# Mutating a nanobody against UPF0235 protein BHK69_03685

The target, UPF0235 protein BHK69_03685 from Alphaproteobacteria (possibly one domain of it): MPAWRESPDGLLLSVRLTPRGGRDGLDGVETLADGREVLKVRVRASPSDGEANAALVALLAKLLGLPRSRVTLVAGASARSKTVLLEGDSATLLARLAAFLAAG

The starting binder, a nanobody: QVQLQESGGGVVGPGGSLRLACAFSGRISDNYFLAWFRQTPGEERDFVAAILLGSGAVSYGDFVEGRFTITRDNAKNTVNLQMNFLKPEDTADYYCAAFDKRRLNPRNAYWGQGTQVTVSS

Co-folded model of the target and the binder:
Amino acid sequence: MPAWRESPDGLLLSVRLTPRGGRDGLDGVETLADGREVLKVRVRASPSDGEANAALVALLAKLLGLPRSRVTLVAGASARSKTVLLEGDSATLLARLAAFLAAG
Amino acid sequence: QVQLQESGGGVVGPGGSLRLACAFSGRISDNYFLAWFRQTPGEERDFVAAILLGSGAVSYGDFVEGRFTITRDNAKNTVNLQMNFLKPEDTADYYCAAFDKRRLNPRNAYWGQGTQVTVSS
């Protein structure tokens, strides 16, 4: 299962978030033990009181050129594995994601 | 197989303009997008711009700040990068690459050979 899929409203991402990661950024795509793919993301923020979730939303909004209101955590608020909705043109969002993954 | 060839690089003074072209051959489906990257010696590749071949949707790297425009010319099978207000820090080798949007791993992408852009006073 890919780390992303298109939806009528944009793009749904499967994310694995690592708080206290030294810096904010994308770490690539990881295949989990059950065969699911996730986009690995690290943030500096601590895991407590929703700080890591807020940092994730802010990071994705910045990287993808979206206002924060168009980045929604739709599942996994209390888990490392999360689902994020990116509202917008899915083709542009995919191009931006691929470009950031290629930059490493 | 898909082959990419860049052209249009050269030397220009600060504030000048250049137009890069990425010519692609072979069959490229609408599931692909083309992207421009740039690289200076000793540094990592920087994302410049991308365009989806199906929809024409575009995206730009943050440092572009409205100075560059990516377009597609269907008649010539090229994707062009118009670069305006060039600065010395834009000096780099510019590469085009084609990615399948369903398989974004860069190891699966097609890469061109690069074209040098030099901005000097």

The target site is mostly helical and largely nonpolar. Its helical residues are Ala91, Thr92, Leu94, Ala95, Arg96, Ala98, Ala99, Leu101, Ala102 and Ala103. Strands supply Trp4 and Val29, and loops supply Pro2, Gly65 and Gly104. Numbering is sequential along each chain and follows no antibody scheme.

Every structure and every verdict on binding here is computed, not measured. Each mutant is built on and compared with the incumbent, the best design so far.

## S59Q and P106F

What follows from placing glutamine in CDR2 and phenylalanine in CDR3?

Prediction: The mutant ranks worse, and the starting design stays. Both mutations add bulk, but neither design can be placed reliably on the target, so contacts cannot explain the result.

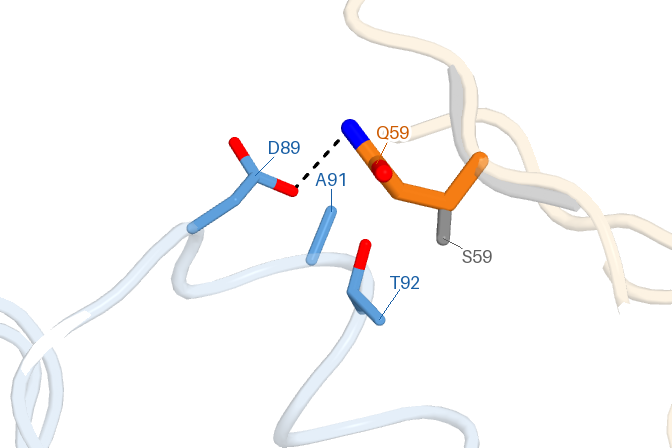
S59Q near target Asp89, Ala91 and Thr92, with the old binder laid onto the new pose; in close-ups, old side chains are gray, new ones orange and target residues blue. Only one of the repeated predictions is pictured each time, with dashes for its possible hydrogen bonds; the text follows the consensus of the predictions, so the two can differ.

## F99L and L104R

How does CDR3 respond to trading phenylalanine for leucine and leucine for arginine?

Prediction: This is a predicted loss. The loop gives up an aromatic ring and acquires a charge, but with both poses uncertain, neither change can be tied to a contact.

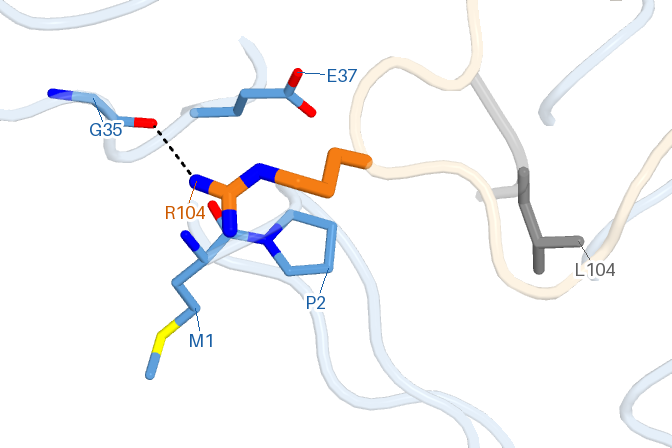
L104R near target Met1, Pro2 and Glu37, with the old binder laid onto the new pose.

## S59A and R102Y

What if CDR2 sheds a hydroxyl while a CDR3 arginine becomes tyrosine?

Prediction: Predicted binding is improved, and this mutant becomes the incumbent. A credible pose now appears. Binder Tyr102 rests against target Trp4, while binder Ala59 grazes target Thr92, Ala95 and Arg96. Pairing two aromatic rings plausibly anchors the loop, and a methyl group may fit easily beside the helix, but the two contributions cannot be separated.

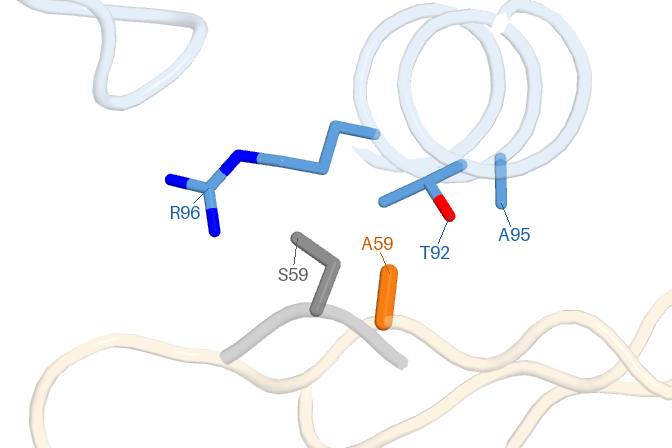
S59A beside target Thr92, Ala95 and Arg96.

## F33Y and L52V

What comes of two conservative mutations, in CDR1 and CDR2?

Prediction: The result is a large predicted loss. In the incumbent, Phe33 lies against target Leu94 and Ala95, and Leu52 just reaches target Ala91. The mutant has no dependable pose. A hydroxyl may be costly to bury on this nonpolar patch, although shortening binder residue 52 could also matter.

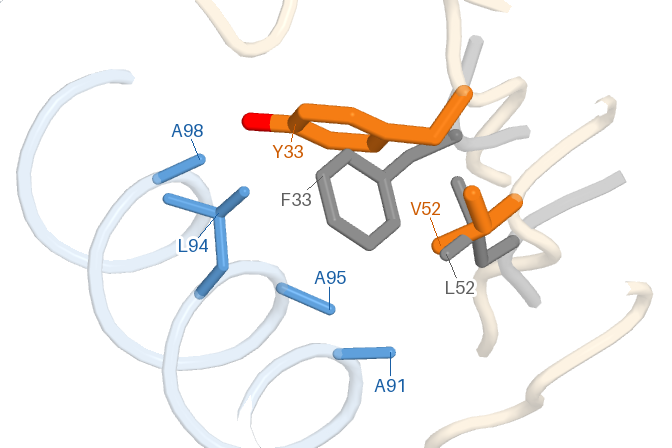
F33Y and L52V with target Ala91, Leu94, Ala95 and Ala98.

## A57R and P106I

How does arginine in CDR2 fare alongside isoleucine in CDR3?

Prediction: The pair is computed to be unfavorable. Beforehand, binder Ala57 sits against target Ala91, and binder Pro106 against target Leu101 and Ala102. Afterward, the placement is uncertain. Larger side chains may crowd these close approaches to the helix, and either could be responsible.

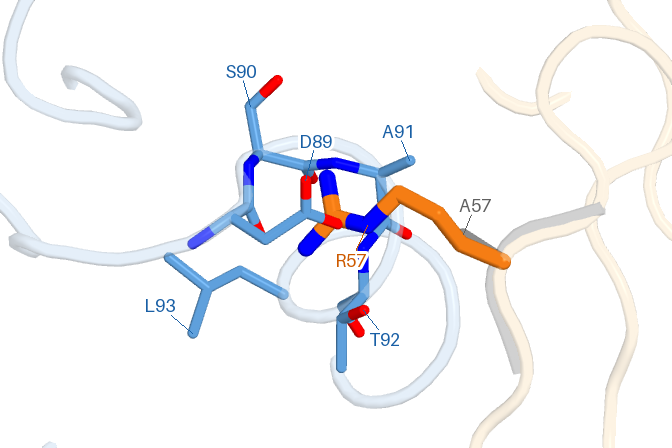
A57R near target Asp89, Ala91 and Thr92, with the mutant laid onto the earlier design's pose.

## V58T

Does it matter if a CDR2 valine exchanges one methyl for a hydroxyl?

Prediction: Predicted binding is essentially unchanged, and the incumbent stays. Binder Val58 only brushes target Thr92, whereas Thr58 forms a backbone hydrogen bond to it. An extra bond in a model need not move the ranking.

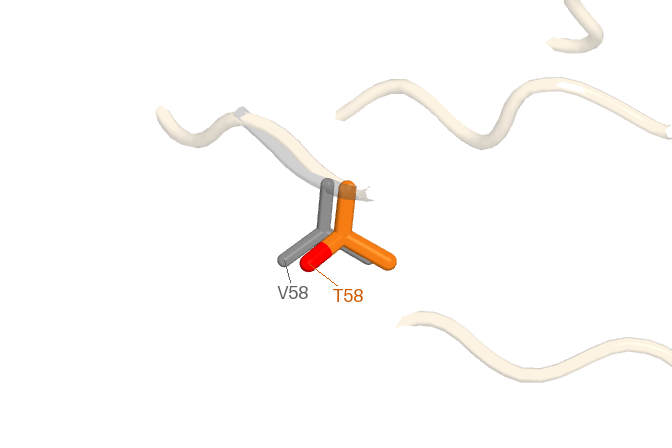
V58T, with no target residue close enough to be drawn.

## V58Q

What about a longer polar side chain at the same position?

Prediction: This mutant ranks about the same and is not kept. Like valine, binder Gln58 makes only glancing contact with target Thr92, which suggests that this side chain does little at the interface.

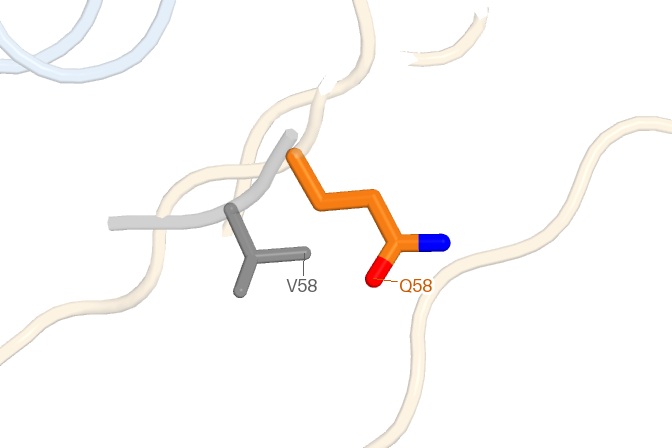
V58Q, with no target residue in drawing range.

## Y102N and P106A

What happens when two CDR3 residues shrink, to asparagine and alanine?

Prediction: The pair is computed to be roughly neutral, so the incumbent remains. Where binder Tyr102 leans on target Trp4, Asn102 only skims Pro2, Trp4 and Glu37. Binder Ala106 likewise meets target Leu101 and Ala102 more lightly than proline does. Elsewhere, binder Lys101 gains packing with target Leu94, while binder Leu104 loses it with target Leu97. Opposing effects may be cancelling.

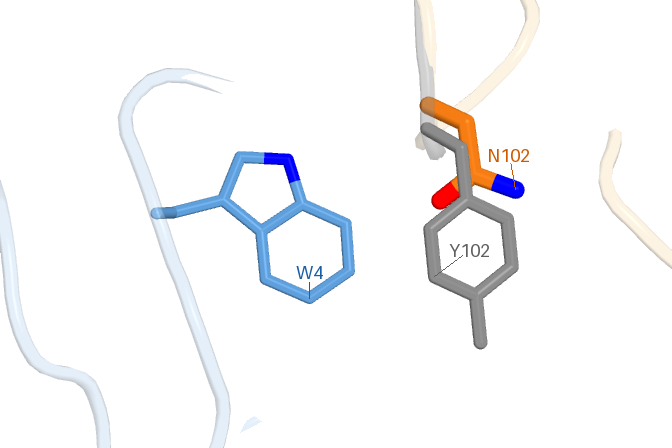
Y102N beside target Trp4.

## F33Q

What is the effect of replacing the CDR1 phenylalanine with glutamine?

Prediction: Predicted binding is sharply reduced. The ring that covers target Leu94 and Ala95 is gone, and no convincing pose remains. This single mutation isolates binder position 33. The likely preference is for a nonpolar ring on a nonpolar patch, which also fits the mutant containing F33Y.

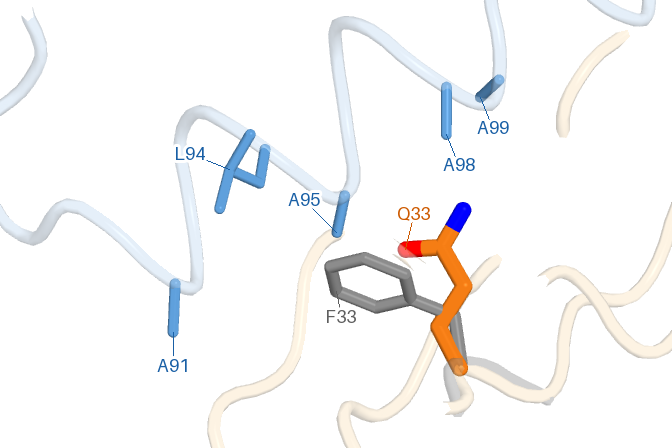
F33Q near target Leu94, Ala95 and Ala98, with the mutant laid onto the earlier design's pose.

## N105G

How does removing a CDR3 side chain altogether affect the design?

Prediction: It brings a predicted gain, and N105G is carried forward. Binder Asn105 grazes target Val29, whereas Gly105 lightly meets target Leu101 and Ala102.

The wider interface shifts too. Binder Val58 gains a backbone hydrogen bond to target Thr92, binder Ala59 settles against that same threonine, and binder Lys101 meets target Leu94. Packing is lost between binder Phe37, Leu104 and Pro106 and target Ala102, Leu97 and Leu101, respectively. Glycine's flexibility may let the nanobody reseat along the helix.

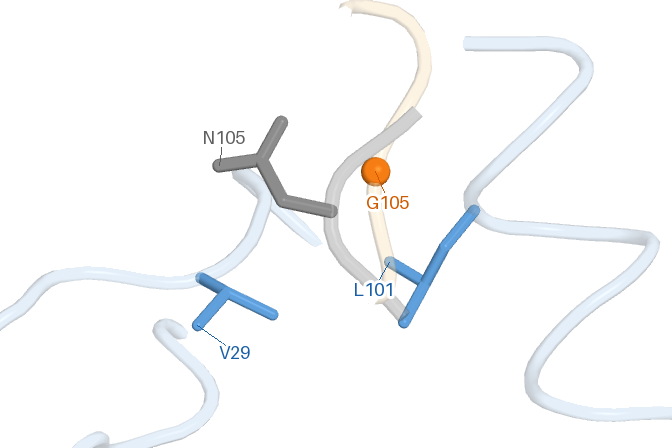
N105G with target Val29 and Leu101.

## A57R and L104F

What results from pairing arginine in CDR2 with phenylalanine in CDR3?

Prediction: The mutant ranks far worse. In the incumbent, Ala57 lightly touches target Ala91, and Leu104 nestles against target Ala98 and Leu101. The mutant cannot be positioned with confidence. Crowding is plausible at either spot. Both mutants containing A57R rank worse, but neither tests it alone.

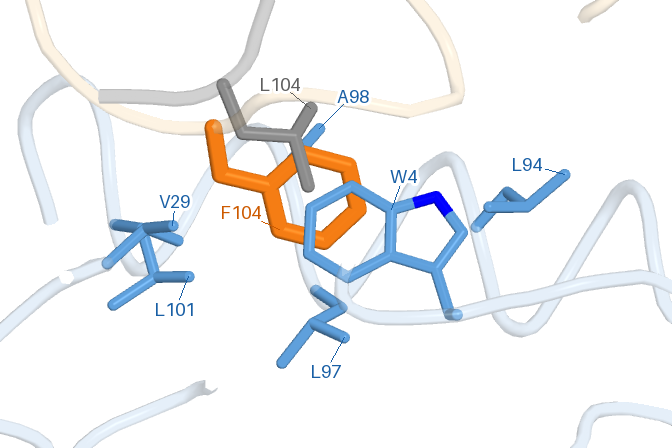
L104F among target Trp4, Val29, Leu94, Leu97, Ala98 and Leu101.

## P106M

How does a long, flexible methionine compare with the CDR3 proline?

Prediction: Predicted binding is reduced. Binder Met106 keeps proline's packing against target Gly104 and adds a hydrogen bond between its backbone and that of target Leu101. These contacts do not explain the loss.

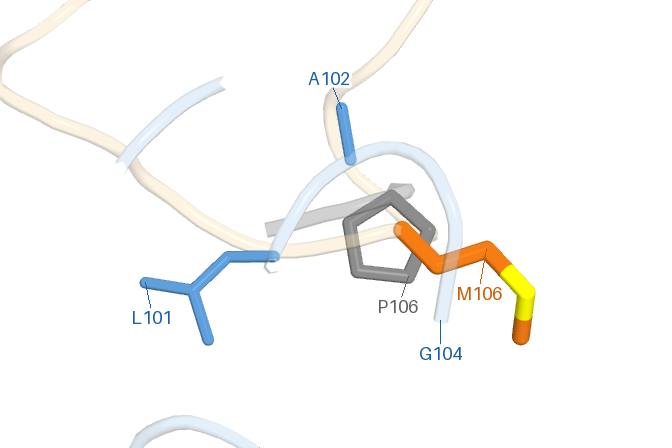
P106M beside target Leu101, Ala102 and Gly104.

## A50L and Y102E

What if a CDR2 alanine grows to leucine while a CDR3 tyrosine becomes glutamate?

Prediction: The combination is computed to be strongly unfavorable. In the incumbent, Ala50 just reaches target Ala95, and Tyr102 lies against target Pro2 and Trp4. The mutant lacks a reliable pose. Leucine may not fit beside the helix, and a carboxylate seems a poor partner for those rings, but the blame cannot be divided.

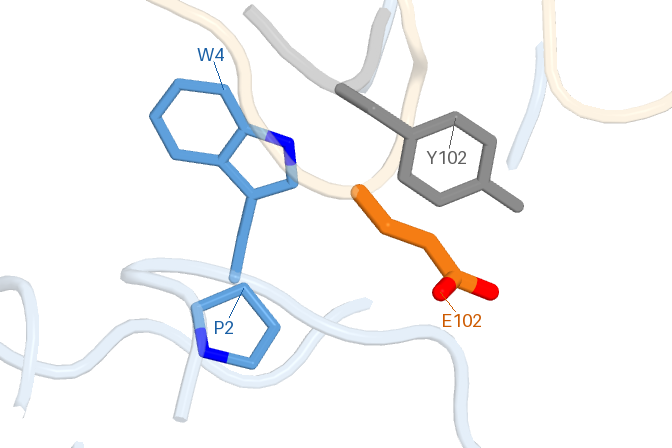
Y102E beside target Pro2 and Trp4.

## K101V

What does a short, branched valine do in place of the CDR3 lysine?

Prediction: A predicted loss follows. Both binder residues make a backbone hydrogen bond to target Trp4 and pack against Trp4 and Leu94. Farther along the loop, however, binder Pro106 loses its packing with target Gly104. Branching near the backbone may alter the loop's shape, though the local contacts offer no explanation.

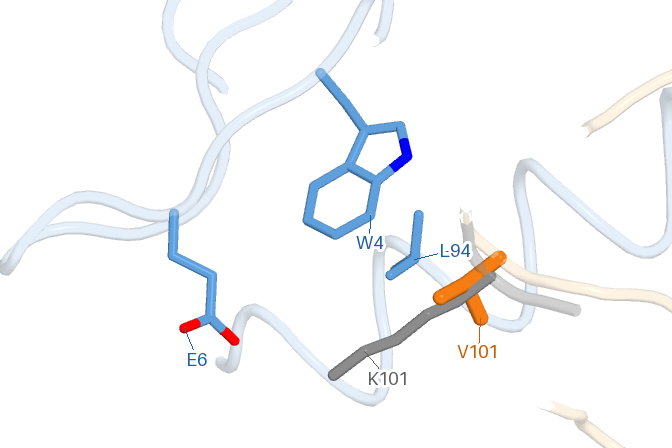
K101V with target Trp4, Glu6 and Leu94.

## V58T with Gly105 present

How does threonine in CDR2 fare now that the binder carries N105G?

Prediction: The ranking hardly moves, and valine stays. Binder Val58 already has the backbone hydrogen bond to target Thr92, and Thr58 simply retains it, so the bond does not appear to need a particular side chain.

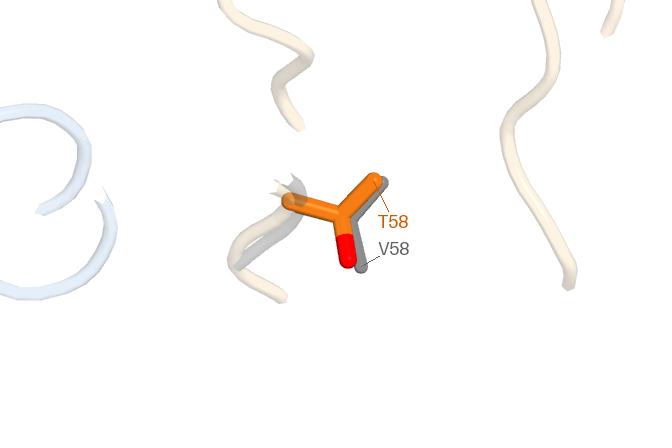
V58T, with no target residue near enough to show.

## P106A

What does the CDR3 proline-to-alanine mutation do by itself?

Prediction: It is computed to be favorable and joins the incumbent. Binder Pro106 rests on target Gly104, whereas Ala106 makes a backbone-to-backbone hydrogen bond with target Leu101. Unlike proline, alanine has an amide hydrogen to donate. Yet methionine also bonds to Leu101 and ranks worse, so the benefit probably requires a small side chain as well.

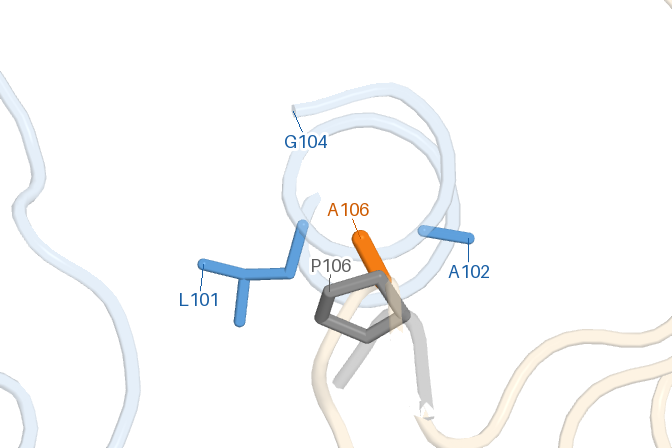
P106A beside target Leu101, Ala102 and Gly104.

## V58T and N108Y

What happens when threonine in CDR2 comes with a new tyrosine in CDR3?

Prediction: The mutant ranks better, and both mutations are kept. Binder Thr58 preserves the backbone hydrogen bond to target Thr92, while binder residue 108 has no persistent target contact before or after. The neutrality of V58T in earlier designs hints at a role for N108Y, but that mutation is never tested alone, and the contacts do not account for the gain.

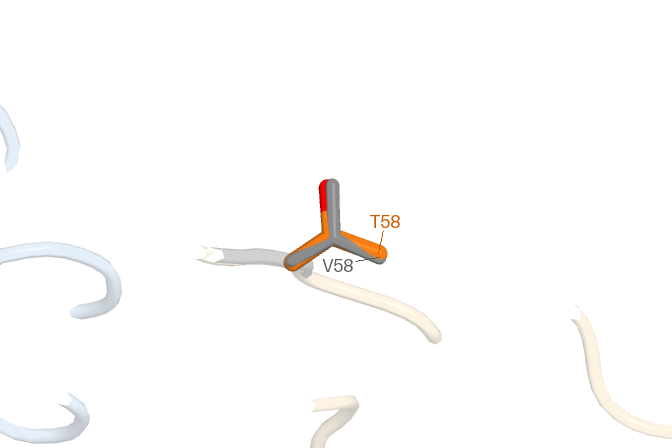
V58T, shown without target residues because none lies close enough.

## L104P and G105P

How does CDR3 respond to consecutive prolines?

Prediction: Predicted binding is greatly reduced. Binder residue 104 leaves target Ala98 and Leu101 for Val29 and Glu37. Binder Pro105 presses on target Ala98, Leu101 and Ala102, where glycine only brushes the latter two. Target Glu6 gains a salt bridge with binder Lys101 and a hydrogen bond with binder Tyr102.

Meanwhile, binder Phe37 shifts from target Ala103 to Ala102, and binder Phe33 and Phe99 lose their packing with target Ala98 and Ala99, respectively. A stiffened loop may disturb the aromatic packing along the helix by more than the new contacts repay.

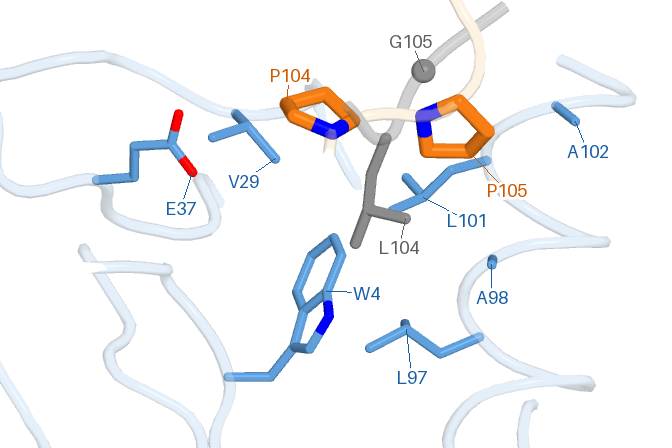
L104P and G105P with target Val29, Glu37, Ala98, Leu101 and Ala102.

## A50G

What is the effect of deleting one methyl group from CDR2?

Prediction: The predicted loss is large. Binder Ala50 makes only slight contact with target Ala95, yet with glycine the pose becomes uncertain. So light a contact hardly explains this. Alanine may support the nanobody's local structure in a space of limited size, which would also fit the mutant containing A50L.

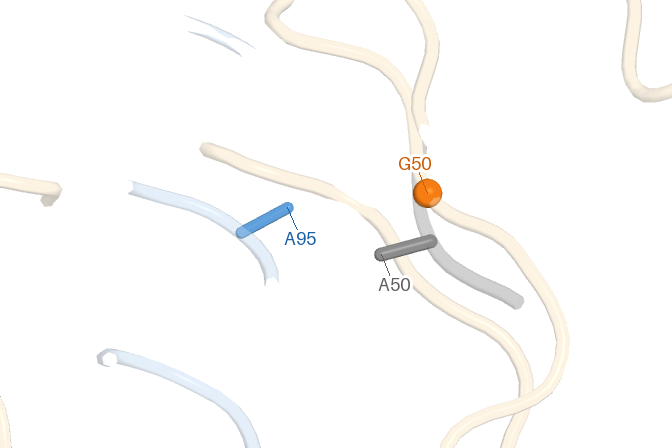
A50G beside target Ala95.

## S59A, V58T, R102Y, N105G, P106A and N108Y together

The best design overall carries these six mutations: QVQLQESGGGVVGPGGSLRLACAFSGRISDNYFLAWFRQTPGEERDFVAAILLGSGATAYGDFVEGRFTITRDNAKNTVNLQMNFLKPEDTADYYCAAFDKYRLGARYAYWGQGTQVTVSS

It ranks far better than the start, and its interface is predicted with moderate confidence.

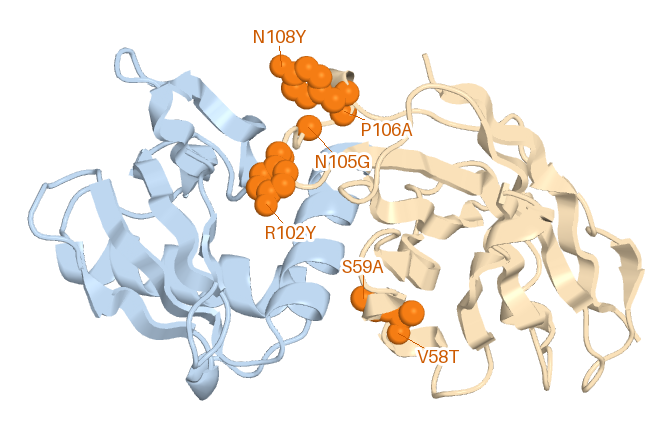
The whole final complex, with the target pale blue, the binder pale orange and side chains that differ from the start as orange spheres.

## What this target wants from a binder

The predictions favor aromatic and other nonpolar side chains over the target's alanine-rich helix. Binder Phe33 covers target Leu94, Ala95 and Ala98, binder Phe99 covers target Ala98, Ala99 and Ala102, and binder Leu104 meets target Ala98 and Leu101. The binder's Ala109 and its framework residues Phe37, Phe47 and Trp111 extend this surface, although none is tested by mutation. Beside the helix, the models place binder Tyr102 and Lys101 against target Trp4, with lysine preferred to valine.

The modelled polar contacts mostly involve backbone, linking binder Thr58, Tyr60, Lys101 and Ala106 to target Thr92, Arg96, Trp4 and Leu101, respectively. Binder Asp62 adds a salt bridge with target Arg96. Small binder residues are favored nearby: alanine at 50 and 106, glycine at 105 and possibly alanine at 59. Position 58 tolerates valine, threonine or glutamine.

The predictions argue against a polar replacement for binder Phe33, glycine at 50, bulk at 106 and paired prolines at 104 and 105. Arginine at 57, leucine at 50 and glutamate at 102 are also suspect, though each is seen only alongside another mutation.